Nanobody variants against archaeal ribosomal protein eS17

An aspartate in a loop, beside a hydrophobic patch formed largely by helices, marked the binding site on the target, archaeal small ribosomal subunit protein eS17. A series of nanobody (VHH) variants was ranked against this site, each built on and compared with the best so far, here called the working design. All structures and outcomes were computed, so the effects are plausible predictions that have not been checked by experiment.

Target sequence: MGRIKTALIKRVTNELVEKHKDSFTKDYEENKAIVENFADIPSKKLKNIIAGYVTRLVKNTKEI

Starting nanobody: QVQLQESGGGLVQPGGSLRLSCAASGFTISDYTMSWVRQAPEKGLEWVSTILRSGGRTYYKDSVKGRFTVSRDNAKNTLYLQMNSLKPEDAAQYYCARTLVYLRGYEQPEIDLRGQGTQVTVSS

Co-folded model of the target and the binder:
Amino acid sequence: MGRIKTALIKRVTNELVEKHKDSFTKDYEENKAIVENFADIPSKKLKNIIAGYVTRLVKNTKEI
Amino acid sequence: QVQLQESGGGLVQPGGSLRLSCAASGFTISDYTMSWVRQAPEKGLEWVSTILRSGGRTYYKDSVKGRFTVSRDNAKNTLYLQMNSLKPEDAAQYYCARTLVYLRGYEQPEIDLRGQGTQVTVSS
């Protein structure tokens, strides 16, 4: 497995949160399962990285 | 070396059929979601079809649904696209692509590998 470009991860994260913002939470473990409802990501490592980015983006967006 | 090699393109009349093949080497296609994308002159890449990894579901662009069938043969490590009832608007360079992320309900899969493509020409 090679290095996965950060640009792809950020792009997918932004798309997921933008389209499904009300479905995600501030909890990483919940978001791992929720991502699977909206995307197919064959690599478990990539899925976990994206879920982490989703969680961070949600925390930054929903802190109001 | 990781490669995808498309074949099976050609010239057909409207209403005709073609079967595209994509041979994969250096990786096992059953471990990946695979997609077909196409590009007509002076247009960007257009998503055509996706098959989810091993025993996976298939998805199609609305304009090809019912006419195109994506499949794969895991023993041959080969992806197929059966194209029936071809129309002039289907003419394009067709690429198979290894897909890192497929966002459901979205027409732009995230790909990390594609082949050189095979040309499909539809002329009356």
């Amino acid at each position: 497995m090679g290095r996965i470009k950060t640009a792809l991860i950020k792009r997918v994260t932004n798309e997921l949160v933008e389209k499904h913002k009300d479905s995600f939470t501030k909890d990483y473990e919940e978001n791992k399962a929720i991502v699977e409802n909206f995307a197919d990501i064959p690599s478990k490592k990539l899925k976990n990285i994206i879920a982490g980015y989703v969680t961070r983006l949600v925390k930054n967006t929903k802190e109001i | 070396q990781v490669q995808l090699q498309e074949s099976g393109g050609g010239l057909v009349q409207p209403g005709g059929s073609l079967r595209l093949s994509c041979a994969a080497s250096g990786f096992t296609i059953s471990d990946y979601t695979m997609s077909w994308v196409r590009q007509a002159p002076e247009k960007g890449l257009e998503w055509v079809s996706t098959i989810l990894r091993s025993g996976g579901r298939t998805y199609y662009k609305d304009s090809v649904k019912g006419r195109f069938t994506v499949s794969r043969d895991n023993a041959k490590n080969t992806l197929y696209l059966q194209m029936n009832s071809l129309k002039p608007e289907d003419a394009a360079q067709y690429y198979c692509a290894r897909t890192l992320v497929y966002l459901r309900g979205y027409e732009q899969p995230e790909i990390d590998l594609r082949g050189q493509g095979t040309q499909v020409t539809v002329s009356s």

Numbering runs sequentially along each chain and follows no antibody scheme. At the start, the nanobody's CDR3 lay across the target's helical patch and the neighbouring loop, while CDR1 and CDR2 met that loop at Asp40 and Pro42.

The first variant carried Y102I in CDR3, where Tyr102 formed a backbone-to-backbone hydrogen bond with target Asp40. It was predicted to bind worse and was dropped. No reliable pose emerged, but a side chain branched near the backbone may have disturbed the local conformation.

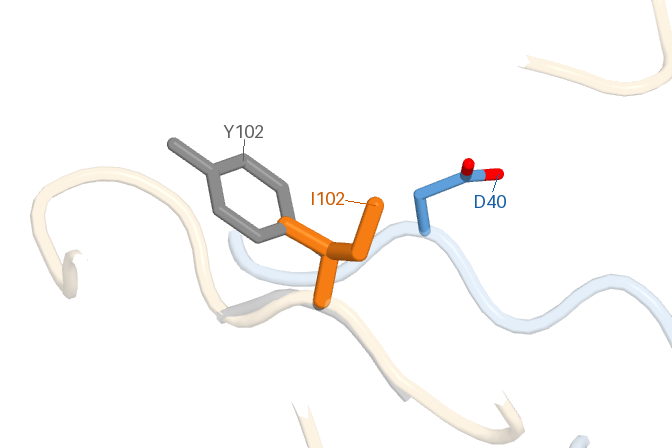
Y102I beside target Asp40, with the old side chain in gray, the new one in orange and the target in blue. In every panel, a dashed line is a polar contact in that particular model; the text goes by what most predictions agree on, which may be fewer bonds.

L103I changed the next CDR3 residue, a leucine resting on target Glu15 and Leu16. The modelled interaction got stronger, and this variant became the working design. Ile103 kept both contacts and also reached target Val12, suggesting that its shape fitted the helix surface better.

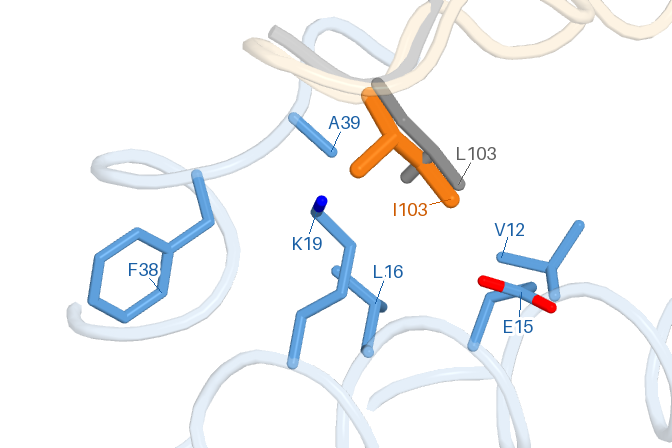
L103I with target Val12, Glu15, Leu16, Lys19, Phe38 and Ala39.

I103V and R104K came together. Ile103 lay against target Val12, Glu15 and Leu16, while Arg104 hydrogen-bonded to the backbone of target Asn37 and, through its own backbone, to that of Phe38. The pair ranked lower and was not kept. The complex could not be placed with confidence; valine's smaller surface or lysine's more limited hydrogen bonding could have been responsible.

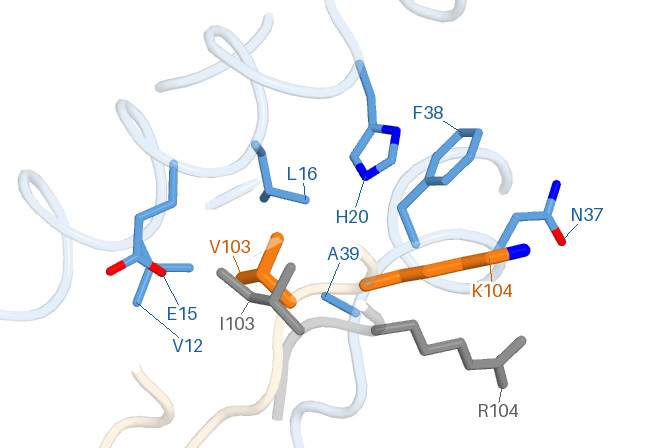
I103V and R104K near target Val12, Glu15, Leu16, Asn37 and Phe38.

V101I enlarged a CDR3 valine that sat against target Val12 and Ile41. This mutation was predicted to be damaging, so valine stayed. Ile101 additionally touched target Leu46, and nanobody Arg104 gained a backbone hydrogen bond to target His20. These gains did not explain the result, though space there may have been tight.

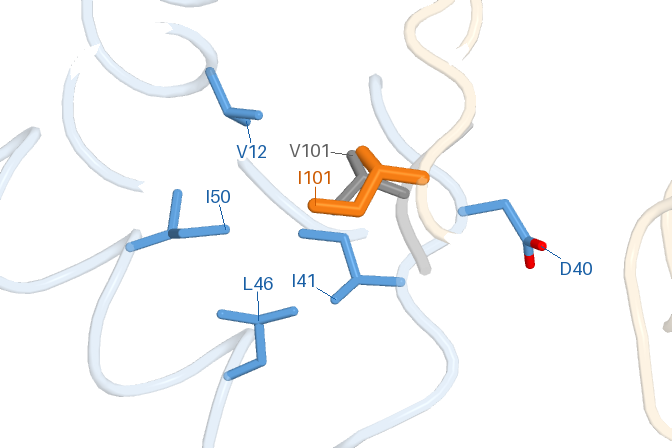
V101I among target Val12, Asp40, Ile41, Leu46 and Ile50.

The next variant combined Y32V, at a CDR1 tyrosine with no lasting target contact, and Y102E, at the tyrosine whose backbone paired with target Asp40. It ranked far lower and was discarded. Its pose was uncertain. A new negative charge near Asp40 may have been repelled, although Tyr32 could also have been supporting the nanobody's loops.

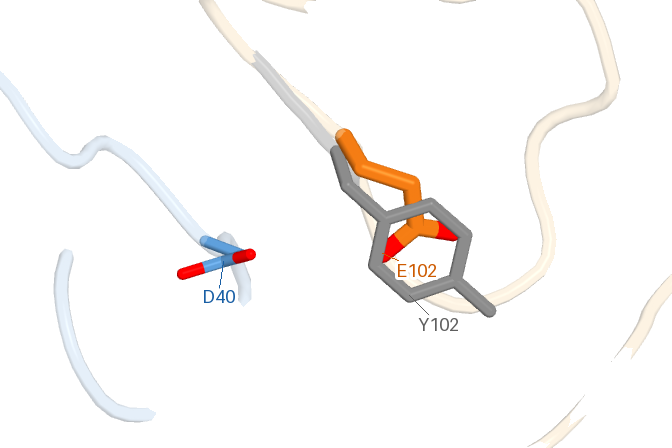
Y102E next to target Asp40.

L100Y put an aromatic ring in place of a CDR3 leucine that touched target Met1. Predicted binding was much worse, and the leucine was retained. With no dependable pose to inspect, one possibility was that the larger, rigid ring did not fit beside the target's N-terminus.

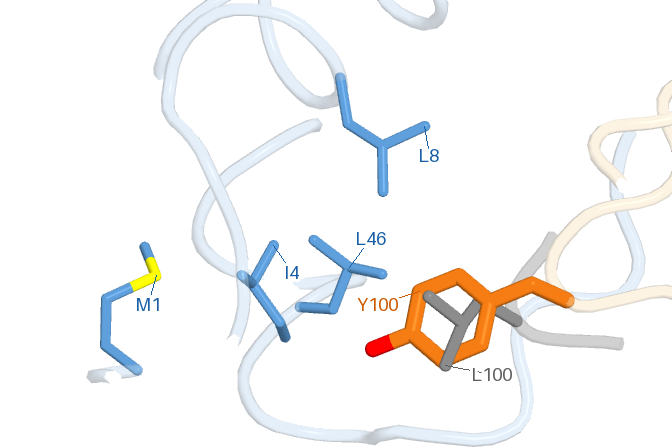
L100Y with target Met1, Ile4, Leu8 and Leu46.

R104W and G105W placed adjacent tryptophans in CDR3. Arg104 had bonded to the target backbone at Asn37 and Phe38, and the backbone of Gly105 to target Lys19. The modelled interaction got weaker, and neither mutation was kept. Trp104 preserved the backbone pairing and leaned on target Asn37 and Phe38. Trp105 hydrogen-bonded to target Glu15 and covered it along with Leu16, Lys19, His20 and Phe38. The added packing apparently failed to make up for arginine's polar side chain, glycine's flexibility, or both.

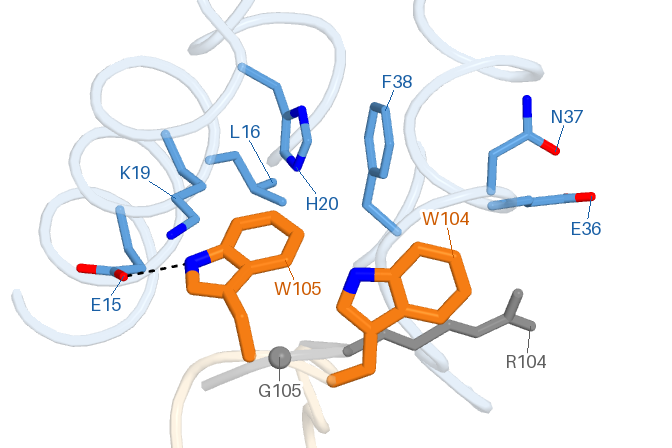
R104W and G105W against target Glu15, Leu16, Lys19, His20, Asn37 and Phe38.

In CDR2, L52S replaced a leucine pressed against target Asp40. The variant was predicted to bind far better and became the working design. Ser52 only grazed Asp40, which now formed a salt bridge with nanobody Arg104. Nanobody Thr33 gave up its hydrogen bond to Asp40 and settled on target Pro42. Removing a bulky nonpolar neighbour probably left the carboxylate freer to pair with a positive charge.

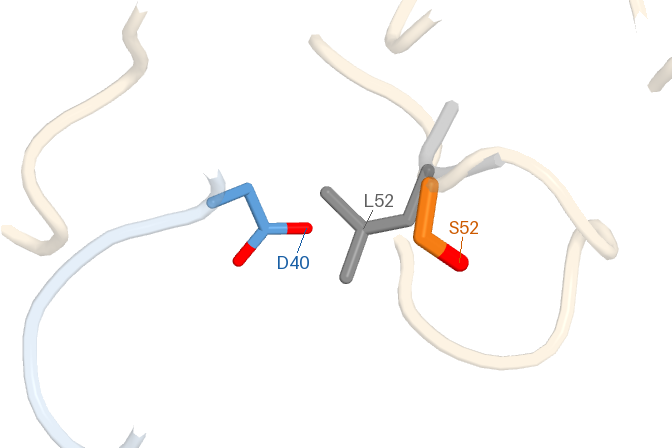
L52S beside target Asp40.

V101I returned together with Y102L, altering the valine on target Val12 and Ile41 and the tyrosine paired with the backbone of target Asp40. The combination was predicted to be severely damaging and was set aside. It gave no trustworthy pose. V101I had already ranked lower alone, as had the other variants lacking Tyr102, so both mutations may have contributed.

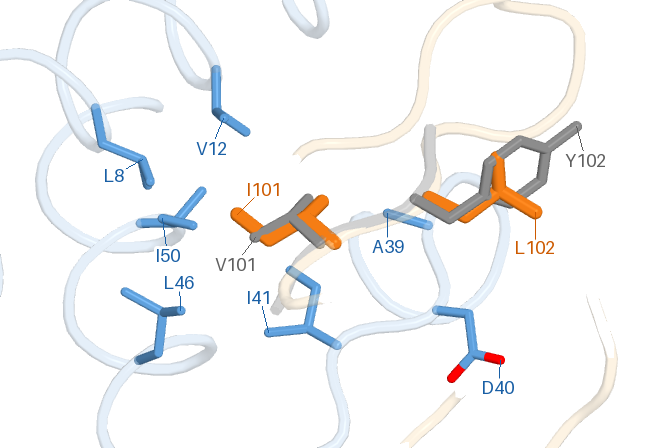
V101I and Y102L with target Val12, Asp40, Ile41 and Leu46.

S52E and R57Y changed two CDR2 residues in light contact with the target, Ser52 at Asp40 and Arg57 at Glu36 and Asp40. This variant ranked lower, leaving the working design unchanged. Glu52 brought its negative charge against target Asp40, and Tyr57 made no stable contact. Nanobody Arg104 touched target Ala39 but lost its salt bridge, while Thr33 in CDR1 bonded to Asp40 again. Charge repulsion was a likely cause, though its effect could not be separated from the loss of Arg57.

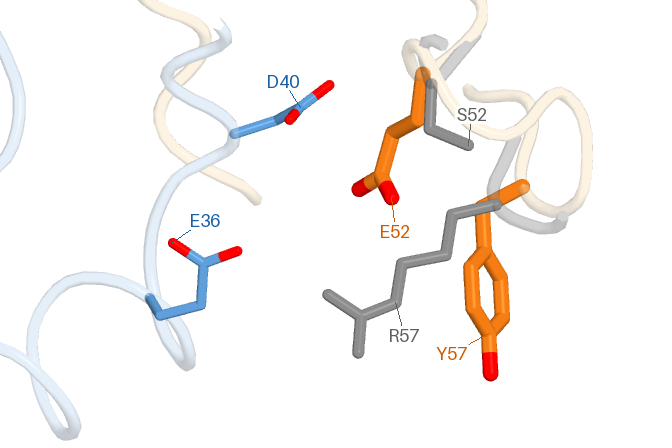
S52E and R57Y near target Glu36 and Asp40.

I103W substituted tryptophan for the isoleucine lying on target Val12, Glu15 and Leu16. The modelled interaction became much weaker, and Ile103 remained. No convincing pose was found; the indole was probably too large for a spot that accommodated leucine and isoleucine.

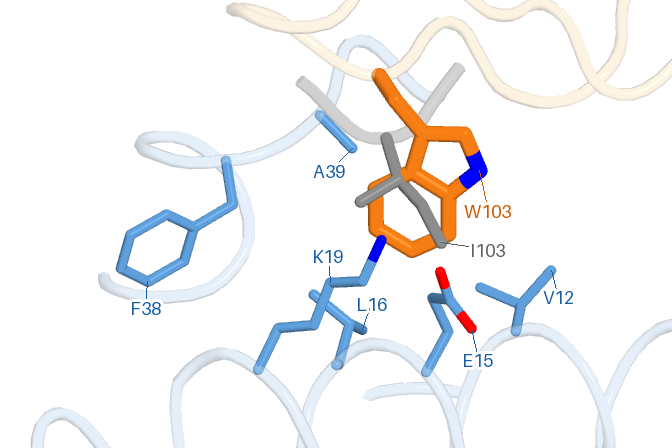
I103W with target Val12, Glu15, Leu16, Lys19, Phe38 and Ala39.

R53D in CDR2 was paired with Y106G in CDR3. Arg53 had rested on target Pro42, and Tyr106 on target Glu15. Together the mutations were predicted to be advantageous, and both entered the working design. Asp53 still lay on Pro42, whereas Gly106 merely brushed target Glu15 and Lys19. Elsewhere, nanobody Leu100 reached target Leu8, and Arg104 reached target Ala39. Glycine may have let CDR3 settle more closely, or the charge reversal may have suited this basic target; neither mutation was tried alone.

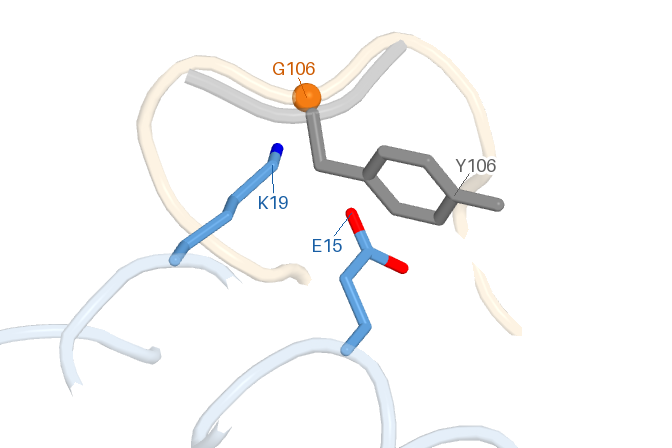
Y106G beside target Glu15 and Lys19.

R104P replaced an arginine that by now hydrogen-bonded to the target backbone at Glu36, Asn37 and Phe38, lay against Phe38 and Ala39, and formed the salt bridge with Asp40. The variant was predicted to bind worse and was not carried forward. Pro104 hardly reached Phe38 and Ala39. Nanobody Tyr59 also lost its hold on target Asp40, although Thr33 regained a hydrogen bond there. Proline has neither a backbone NH nor a charge, which probably accounted for the decline.

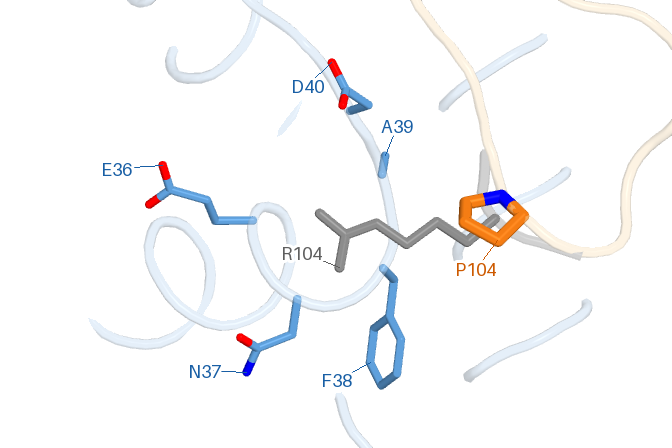
R104P along target Glu36, Asn37, Phe38, Ala39 and Asp40.

Another variant joined Y59L with L100R. Tyr59 in CDR2 had touched and hydrogen-bonded to target Asp40, and Leu100 had contacted target Met1 and Leu8. It ranked much lower and was rejected. The pose was unresolved, so the lost hydroxyl and the new charge at a hydrophobic contact both remained possible causes.

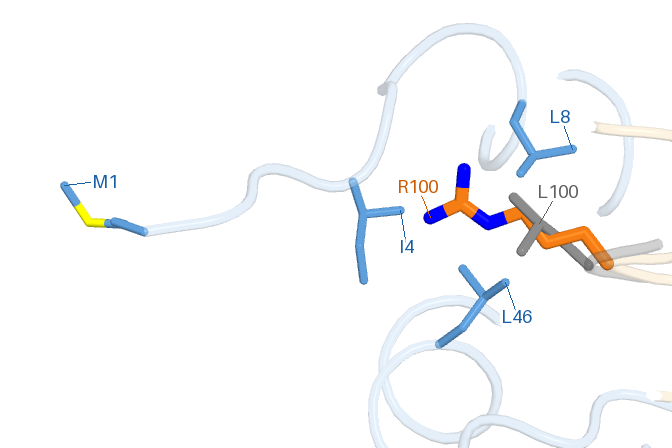
L100R with target Met1, Ile4, Leu8 and Leu46.

Y59L was then combined with T33V, changing the tyrosine bonded to target Asp40 and the CDR1 threonine on target Pro42. These mutations were predicted to be highly damaging, and neither was adopted. Val33 still met Pro42, but Leu59 had no persistent target contact, and nanobody Arg104 came away from target Ala39. Both variants containing Y59L fared badly, which suggested a role for the tyrosine without isolating it.

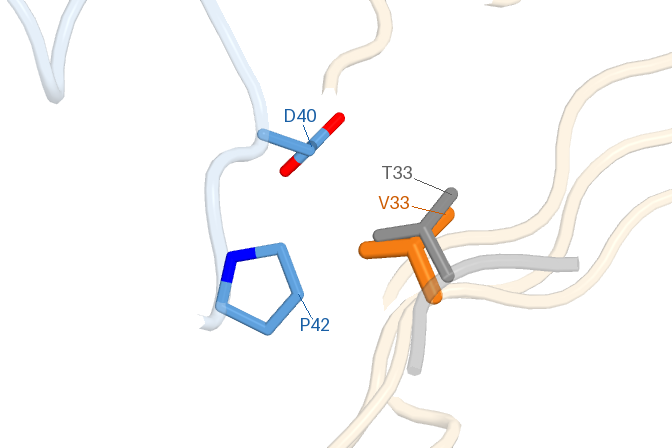
T33V near target Asp40 and Pro42.

V101W introduced a large ring where valine nestled among target Val12, Ile41 and Leu46. Binding was predicted to be far worse, and Val101 was kept. Trp101 touched those residues plus target Ile4, Leu8, Ile9 and Ile50. However, nanobody Leu100 shifted from target Leu8 to Ile4, and nanobody Glu110 lost contact with target Val12. As with isoleucine here, more contact did not help, perhaps because the extra bulk disturbed the seating of CDR3.

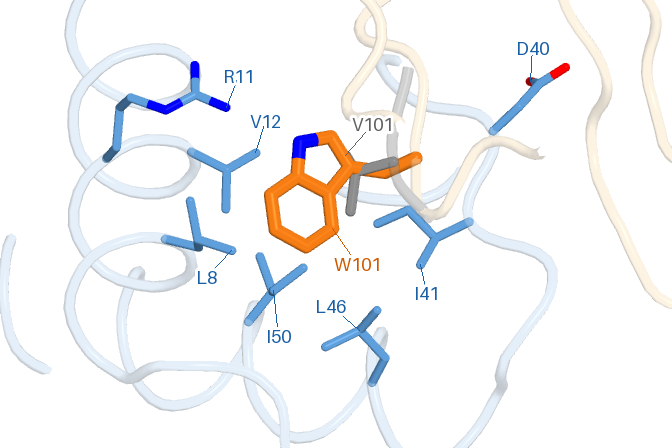
V101W among target Leu8, Val12, Ile41, Leu46 and Ile50.

The best design overall carried L52S, R53D, L103I and Y106G. It ranked far higher than the start, and its interface was predicted with confidence.

Final nanobody: QVQLQESGGGLVQPGGSLRLSCAASGFTISDYTMSWVRQAPEKGLEWVSTISDSGGRTYYKDSVKGRFTVSRDNAKNTLYLQMNSLKPEDAAQYYCARTLVYIRGGEQPEIDLRGQGTQVTVSS

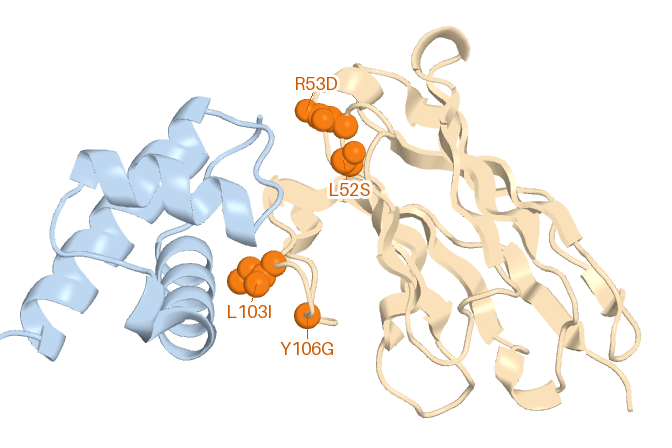
The final complex, with the target in pale blue, the nanobody in pale orange and the side chains that differ from the start as orange spheres.

On the target's hydrophobic patch, the predictions favored modest aliphatic side chains in CDR3: Leu100 on target Met1 and Leu8, Val101 among Val12, Ile41 and Leu46, and Ile103 against Val12, Glu15 and Leu16. Nanobody Glu110, which was never varied, bordered this patch and formed a salt bridge with target Arg11. Nanobody Tyr102 and Arg104 paired their backbones with target Asp40 and Phe38, respectively, and every variant replacing either ranked lower.

Around target Asp40, the predictions favored positive charges and hydrogen-bond donors, supplied by nanobody Arg57, Arg104 and Tyr59, with a small serine at position 52 leaving room. Nanobody Thr33 and Asp53 covered target Pro42, though Asp53 and Gly106 were supported only as a pair. The features to avoid, on these predictions, were extra bulk at nanobody positions 100, 101 and 103, a large nonpolar or acidic side chain against target Asp40, and the exchange of Arg104's polar contacts for more packing.